Target, a TLDc domain-containing protein from Glomeraceae: MTAKKNNIDSKIITTQHAELISKWIDRLKITDEIKTAYKFNLLLRGSRDGFTVEKFHEICDNKSHTITIIKVKNSNEILGGYNPIEWESNYYGNFGTTKDSFIFSFKNSGDIESYILSRVENEEFAIHNYRTNGPRFGDDLALISNYGFCENNHYENQIRETTNDFFVEEYEVFQVIR

Starting design, a 73-residue minibinder: MDEADEESERRKERLEELYEELVEAGISADSEEAIEDLYQIFKVLNKRVEAGWSLERAEAAFREAFDNIVAQQ

The predicted pose of the binder on its target:
Amino acid sequence: MTAKKNNIDSKIITTQHAELISKWIDRLKITDEIKTAYKFNLLLRGSRDGFTVEKFHEICDNKSHTITIIKVKNSNEILGGYNPIEWESNYYGNFGTTKDSFIFSFKNSGDIESYILSRVENEEFAIHNYRTNGPRFGDDLALISNYGFCENNHYENQIRETTNDFFVEEYEVFQVIR
Amino acid sequence: MDEADEESERRKERLEELYEELVEAGISADSEEAIEDLYQIFKVLNKRVEAGWSLERAEAAFREAFDNIVAQQ
């Protein structure tokens, strides 16, 4: 019986997924034991709070250390990203600089070999703050309401097999607390 | 090229007509936030047309985005 668990109130990912994300935040190997149990506090769920860009900023602006989780519509794909810095609303668009953000894919929840981690490579472009976009990681993963896109630009790995845009079944944003 | 650029512009004009049509038809959806989100999605789809998407593909994507936003209000 393990003494530490990463509980998460999610309709998309499991406690095992949360544990893996916690290891990625701490730069641990998958086989390492978690030294700190993170609490994943639900900030936003699309089906509960609405999918609008305005709602994302109303809830998530000025929040740091957030995890975005996306269930792709008509697919088993789960995509996401970790933003260690604060989200902002910016009329002109600006980049947040960090070396610690990453994006990821949990293609099927039970197939850990299919999971992809992509850490930011061009740190100056890690987070992209636009008032008119939802969460956006560089130019690599972004949502606008129920619509999303994913490419490989400033992060080290392609996390999807396609560059086609996608629709969102559900998305959630958590704040990670030690 | 000039020919590809002109075709891309015609596709964008047709997509803009669809955007205007759908927004007008969706009078019951009077949320300024939903209209703004649809506009931003429309702008992304314009970039996809510039990148080589057919008009049919862009229109289908836009109609689905519209339907989802209306249903989620």

The site combines strands, loops and a short stretch of helix. Target I144, Y147, F149 and F167 offer hydrophobic side chains from the strands, with target F51 and V53 adding more nonpolar surface. The charged groups include target E54, K73, E151 and D165.

On binder helix 2, D37 hydrogen-bonds to the backbone of target V53, I41 lies against target I144 and Y147, and R48 forms salt bridges with target E151 and D165. On helix 3, E64, N68 and Q72 meet target F167, N146 and F51, respectively. Residues belong to the binder unless marked as the target's. All structures and effects on binding here come from computation, not from experiment.

## Mutant 1

Q40->I + I41->K + Q72->E ranks far worse than the starting design, which remains the current lead. The mutant cannot be placed reliably on the target. In the lead, Q40 touches target T132 and I144, I41 touches target I144 and Y147, and Q72 touches target F51. A lysine charge in the hydrophobic contact at 41 is a plausible cause, though it is not isolated.

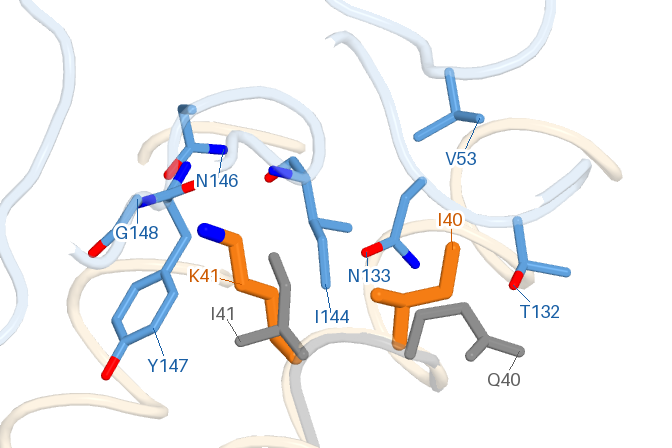
I41->K and Q40->I overlaid on the lead's pose near target T132, I144 and Y147, with old side chains gray, new ones orange and target residues blue. The close-ups each come from a single predicted structure, whose polar contacts are dashed; the text follows the consensus of the predictions, so the two can differ.

## Mutant 2

With Q40->W + W53->N + R57->N, predicted affinity is essentially unchanged, and the lead stays. W40 keeps the glutamine's partners, target T132 and I144. The asparagines lose the loop's contact with target D165 and helix 3's hydrogen bond to target N164. Meanwhile, V44 and L45 gain target Y147, and A61 gains target F167. Either the lost contacts matter little or the gains offset them.

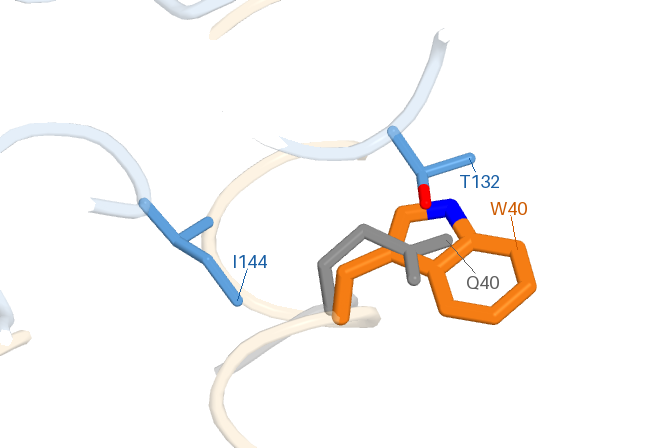
Q40->W beside target T132 and I144.

## Mutant 3

D37->H + Q72->L is predicted to destabilize the complex severely and is dropped. No dependable pose emerges. In the lead, D37 sits against target V53 and S145 while bonding to the backbone of the former. A carboxylate is a good partner for a backbone NH, and a bulkier imidazole may fit poorly, although the change beside target F51 at position 72 could also contribute.

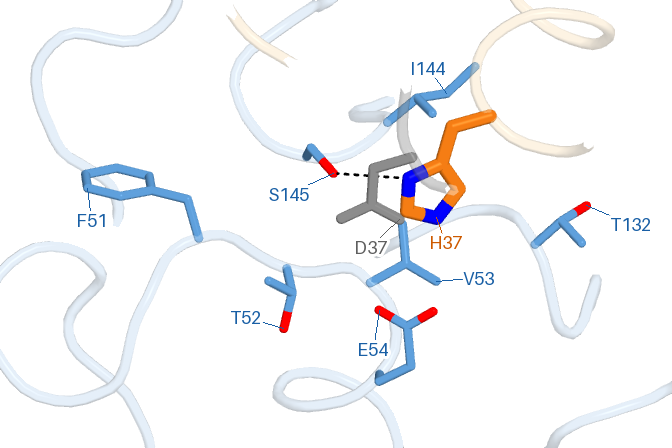
D37->H among target T52, V53, I144 and S145.

## Mutant 4

A51->E + A61->F comes out ahead in the prediction. On helix 3, A61 only grazes target F167, whereas F61 reaches target Y147, D165 and F167. The ring probably fills space beside the target's aromatic side chains that a methyl group leaves empty. Position 51 on helix 2 has no persistent contact before or after, so F61 is the likelier contributor. D37 also picks up target T52. Both substitutions carry forward into the current lead.

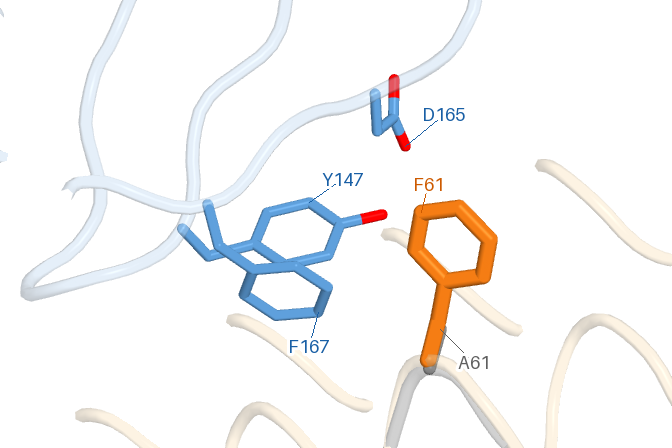
A61->F with target Y147, D165 and F167.

## Mutant 5

Predicted affinity falls sharply for E33->H + R48->N + E64->Y, and the lead is kept. Replacing E33 removes a negative charge near target E54, which might seem helpful. However, the lead's R48 pairs with target E151 and D165, and its E64 now pairs with target K73. Neutral replacements cannot make those salt bridges, which may explain the loss, but there is no reliable pose to check.

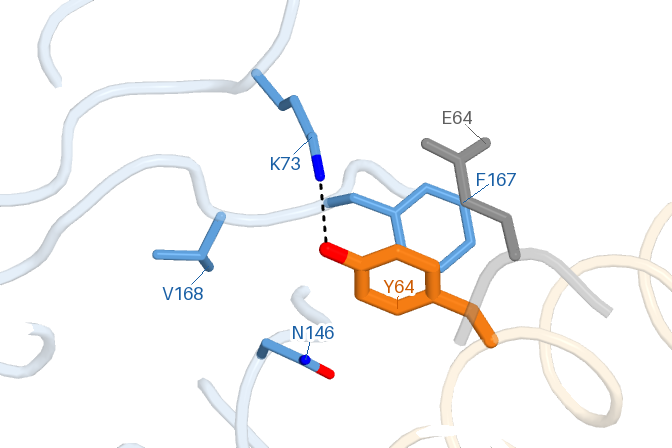
E64->Y near target K73, N146 and F167.

## Mutant 6

I41->K + N68->H + Q72->R badly underperforms the current lead in silico, and its placement is uncertain. Lysine again replaces the isoleucine against target I144 and Y147. On helix 3, the substitutions alter the residues that bond to target K73 and touch target F51. A second large loss with K41 adds to the suspicion that this position needs a nonpolar side chain.

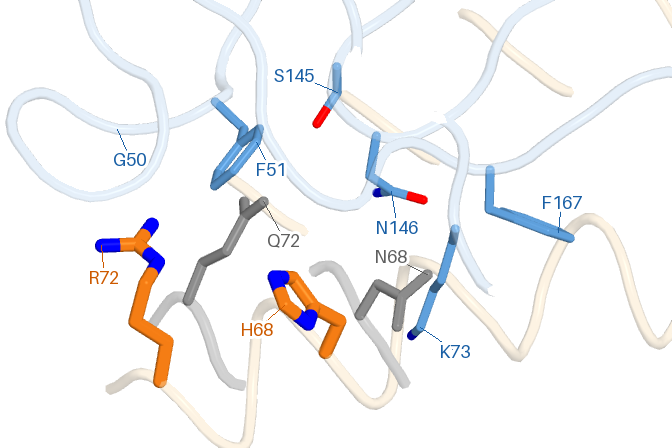
N68->H and Q72->R overlaid on the lead's pose near target F51, K73 and N146.

## Mutant 7

D37->Q + F61->L + N68->R ranks worse and is not kept. Q37 trades the backbone hydrogen bond at target V53 for a bond to target E54. L61 holds target F167 but loses target Y147 and D165, and R68 brings a positive charge close to target K73. E33 also loses target T52. These costs seem to outweigh the gains, which include E36 on target T132, V44 on target F149 and a salt bridge from K47 to target E151.

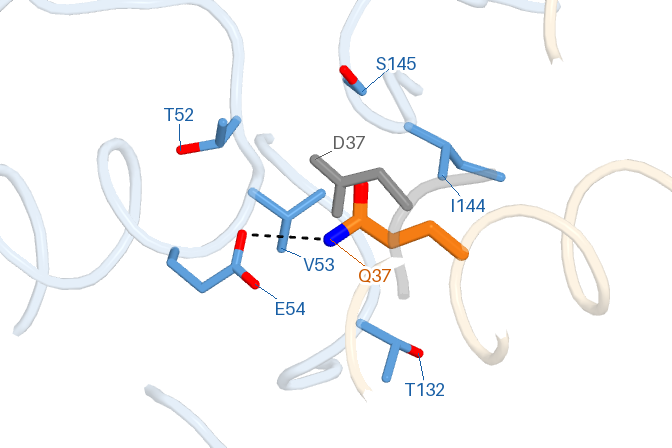
D37->Q with target V53, E54 and I144.

## Mutant 8

The prediction puts D37->N + R48->K + E64->W far behind the current lead. With no trustworthy pose, only the old contacts offer clues. N37 removes the charge facing the backbone of target V53, and W64 cannot form a salt bridge with target K73. K48 stays positive but lacks the broad guanidinium group that may let arginine span target E151 and D165.

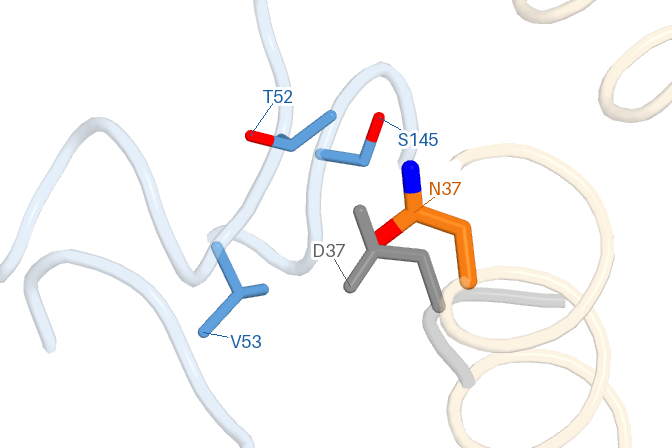
D37->N overlaid on the lead's pose beside target T52, V53 and S145.

## Mutant 9

V44->I + F61->M ranks about level with the lead, which stays. On helix 2, I44 extends the valine's contact with target Y147 to target I144 and F149. M61 retains target Y147, D165 and F167, unlike the earlier leucine. Reach may therefore matter more than aromaticity at 61, although I44 could be masking a cost.

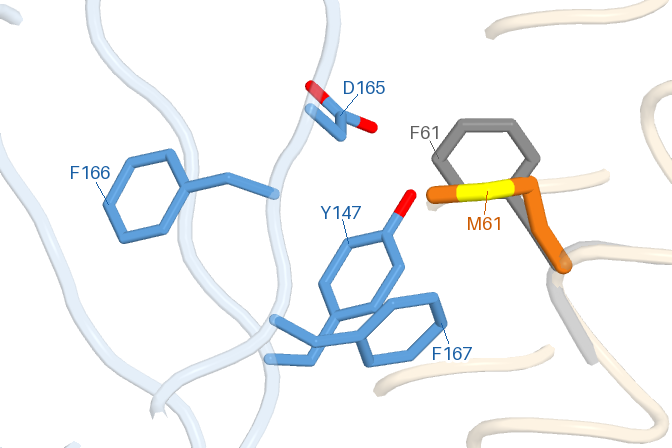
F61->M with target Y147, D165 and F167.

## Mutant 10

V44->M + R48->Q + N68->Q is predicted to destabilize the complex greatly and is set aside. Its binding geometry is unresolved. Q48 removes the positive charge facing target E151 and D165, a likely cost. The longer M44 might also crowd target Y147, and Q68 might misplace the amide that bonds to target K73.

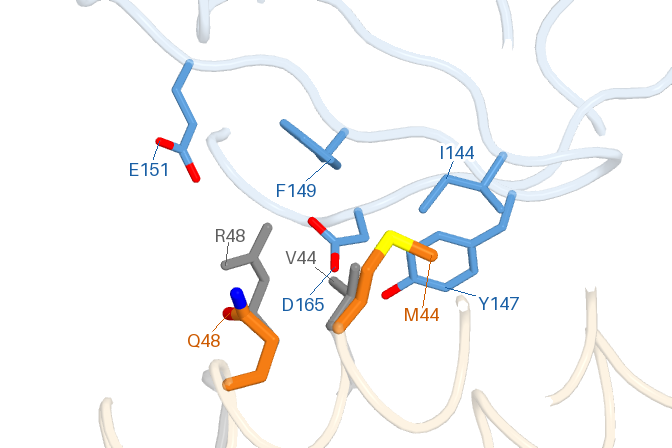
R48->Q and V44->M overlaid on the lead's pose near target Y147, F149, E151 and D165.

## Mutant 11

For L45->F + A65->F + Q72->M, predicted affinity falls steeply, so the lead stands. In the lead, L45 rests on target Y147, Q72 meets target F51, and A65 on helix 3 just brushes target N146, Y147 and F167. The new rings may be too large, though no credible pose confirms a clash. A lightly touching alanine does not necessarily mark room for phenylalanine.

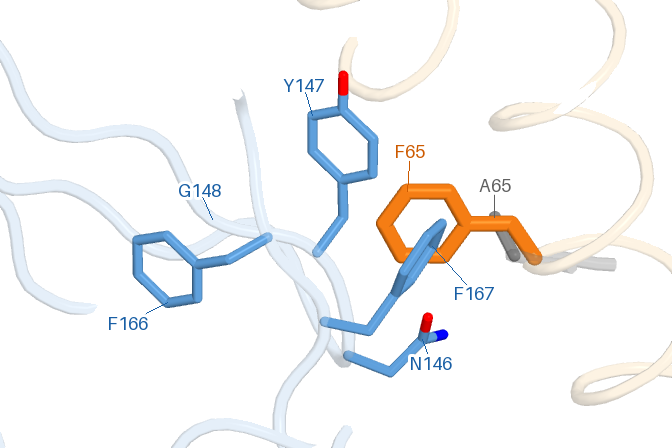
A65->F overlaid on the lead's pose near target N146, Y147 and F167.

## Mutant 12

R48->Y + F61->T ranks far worse and is discarded. The binder adopts a different pose, in which neither new residue keeps a lasting contact. The salt bridges to target E151 and D165 disappear along with the ring's packing against target Y147 and F167. This suggests that one or both positions help set the binder's orientation.

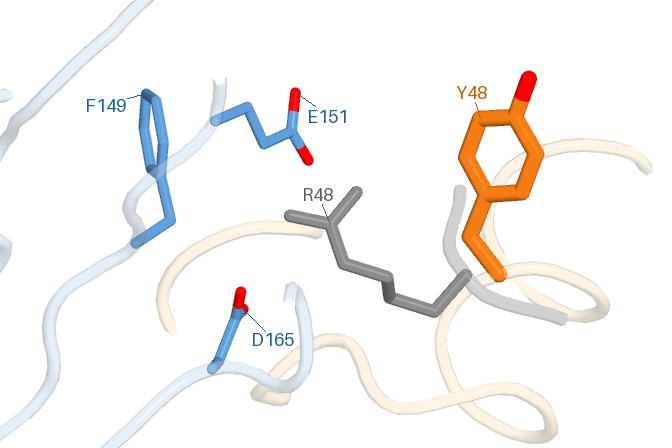
R48->Y with target F149, E151 and D165.

## Mutant 13

E36->D + Q72->W makes little difference in silico, and the lead is unchanged. The shorter D36 gives up a marginal contact with target T132. W72 keeps target F51 and spreads onto target S47 and G50, while D37 loses target T52. Position 72 appears to accept a large ring, but the broader contact brings no net predicted gain in this pairing.

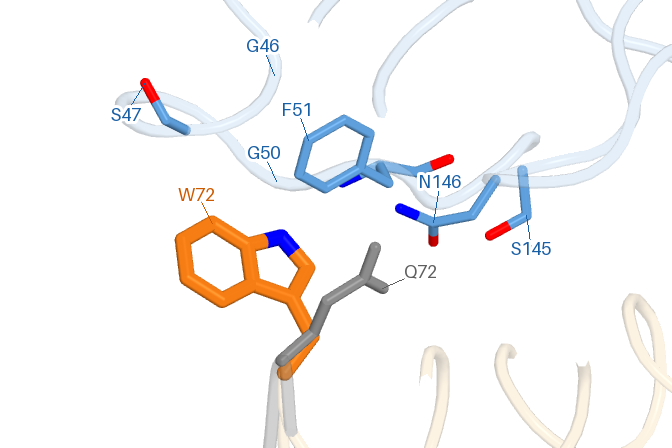
Q72->W beside target S47, G50 and F51.

## Mutant 14

F61->L + A65->P comes out far behind in the prediction and is not retained. No convincing pose is found. Proline lacks the backbone NH that a helix needs, so it probably distorts helix 3 where it passes target N146, Y147 and F167. L61 may add to the cost by covering less surface, as it does in mutant 7.

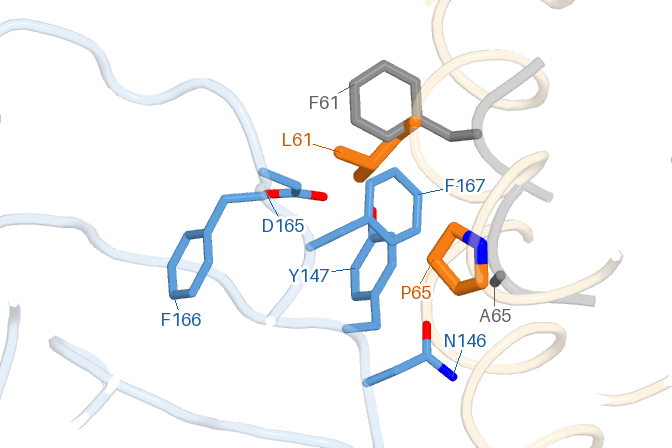
F61->L and A65->P overlaid on the lead's pose near target N146, Y147, D165 and F167.

## Mutant 15

Predicted affinity rises with D37->E + F42->L + N68->F. E37 preserves the carboxylate and the backbone hydrogen bond to target V53, exchanging target T52 and S145 for target I144. F68 gives up the bond to target K73 but keeps target N146 and reaches target F51, a suitable aromatic partner. Position 42 makes no regular contact in either form. Elsewhere, E33 gains hydrogen bonds to the backbone of target V53 and E54, and E36 settles against target T132. The credit cannot be divided, and all three substitutions enter the current lead.

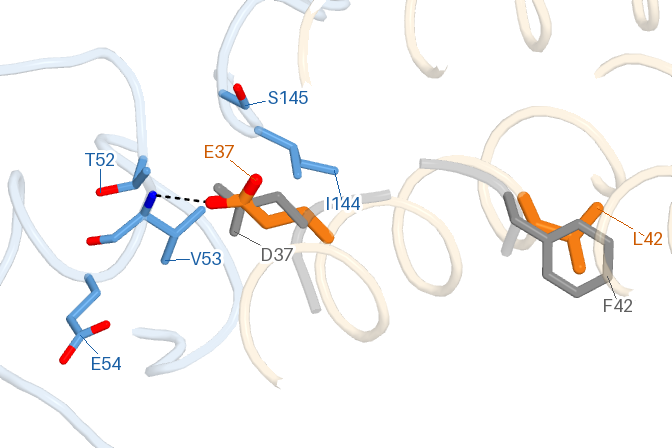
D37->E and F42->L, shown with target T52, V53, I144 and S145.

## Mutant 16

S8->A + E33->S + V49->I is predicted to stabilize the complex further and becomes the current lead. S33 loses the backbone hydrogen bonds to target V53 and E54 and only skims the latter, but it also removes a close pairing of negative charges. That relief may outweigh the lost bonds and the loss of A65's contact with target F167. Positions 8 on helix 1 and 49 on helix 2 stay clear of the target, so contacts do not explain any part they play.

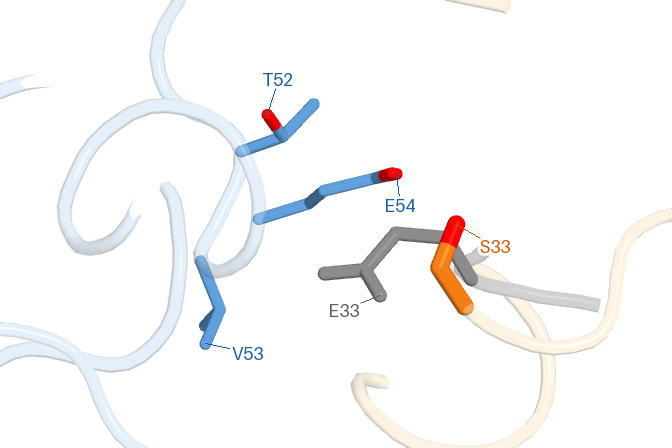
E33->S near target T52, V53 and E54.

## Final design

Mutant 16 is the best overall and ranks far better than the start. It carries S8->A + E33->S + D37->E + F42->L + V49->I + A51->E + A61->F + N68->F, and its interface is predicted with confidence.

Final sequence: MDEADEEAERRKERLEELYEELVEAGISADSESAIEELYQILKVLNKRIEEGWSLERAEAFFREAFDFIVAQQ

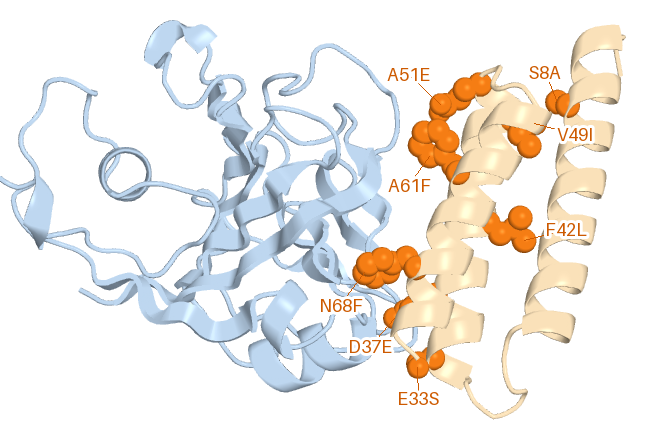
The whole final complex, with the target pale blue, the binder pale orange and side chains that differ from the start as orange spheres.

## What the target wants

The predictions favor a hydrophobic face across helices 2 and 3. I41, V44 and L45 cover target I144, Y147 and F149. Position 61 suits a side chain that reaches both target Y147 and F167, such as phenylalanine or, alongside I44, methionine. F68 extends this face to target F51.

Around it, the better-ranked designs keep an acid at 37 for the backbone of target V53, arginine at 48 for target E151 and D165, and glutamate at 64 for target K73. K47 adds a salt bridge to target E151. A small neutral residue at 33 appears to suit the neighborhood of target E54, while 40 and 72 can accommodate tryptophan without evident benefit.

The predictions argue against lysine at 41, replacing R48, leucine or threonine at 61, phenylalanine or proline at 65, and a positive charge at 68 beside target K73. Each of these preferences is inferred from substitutions made in combination.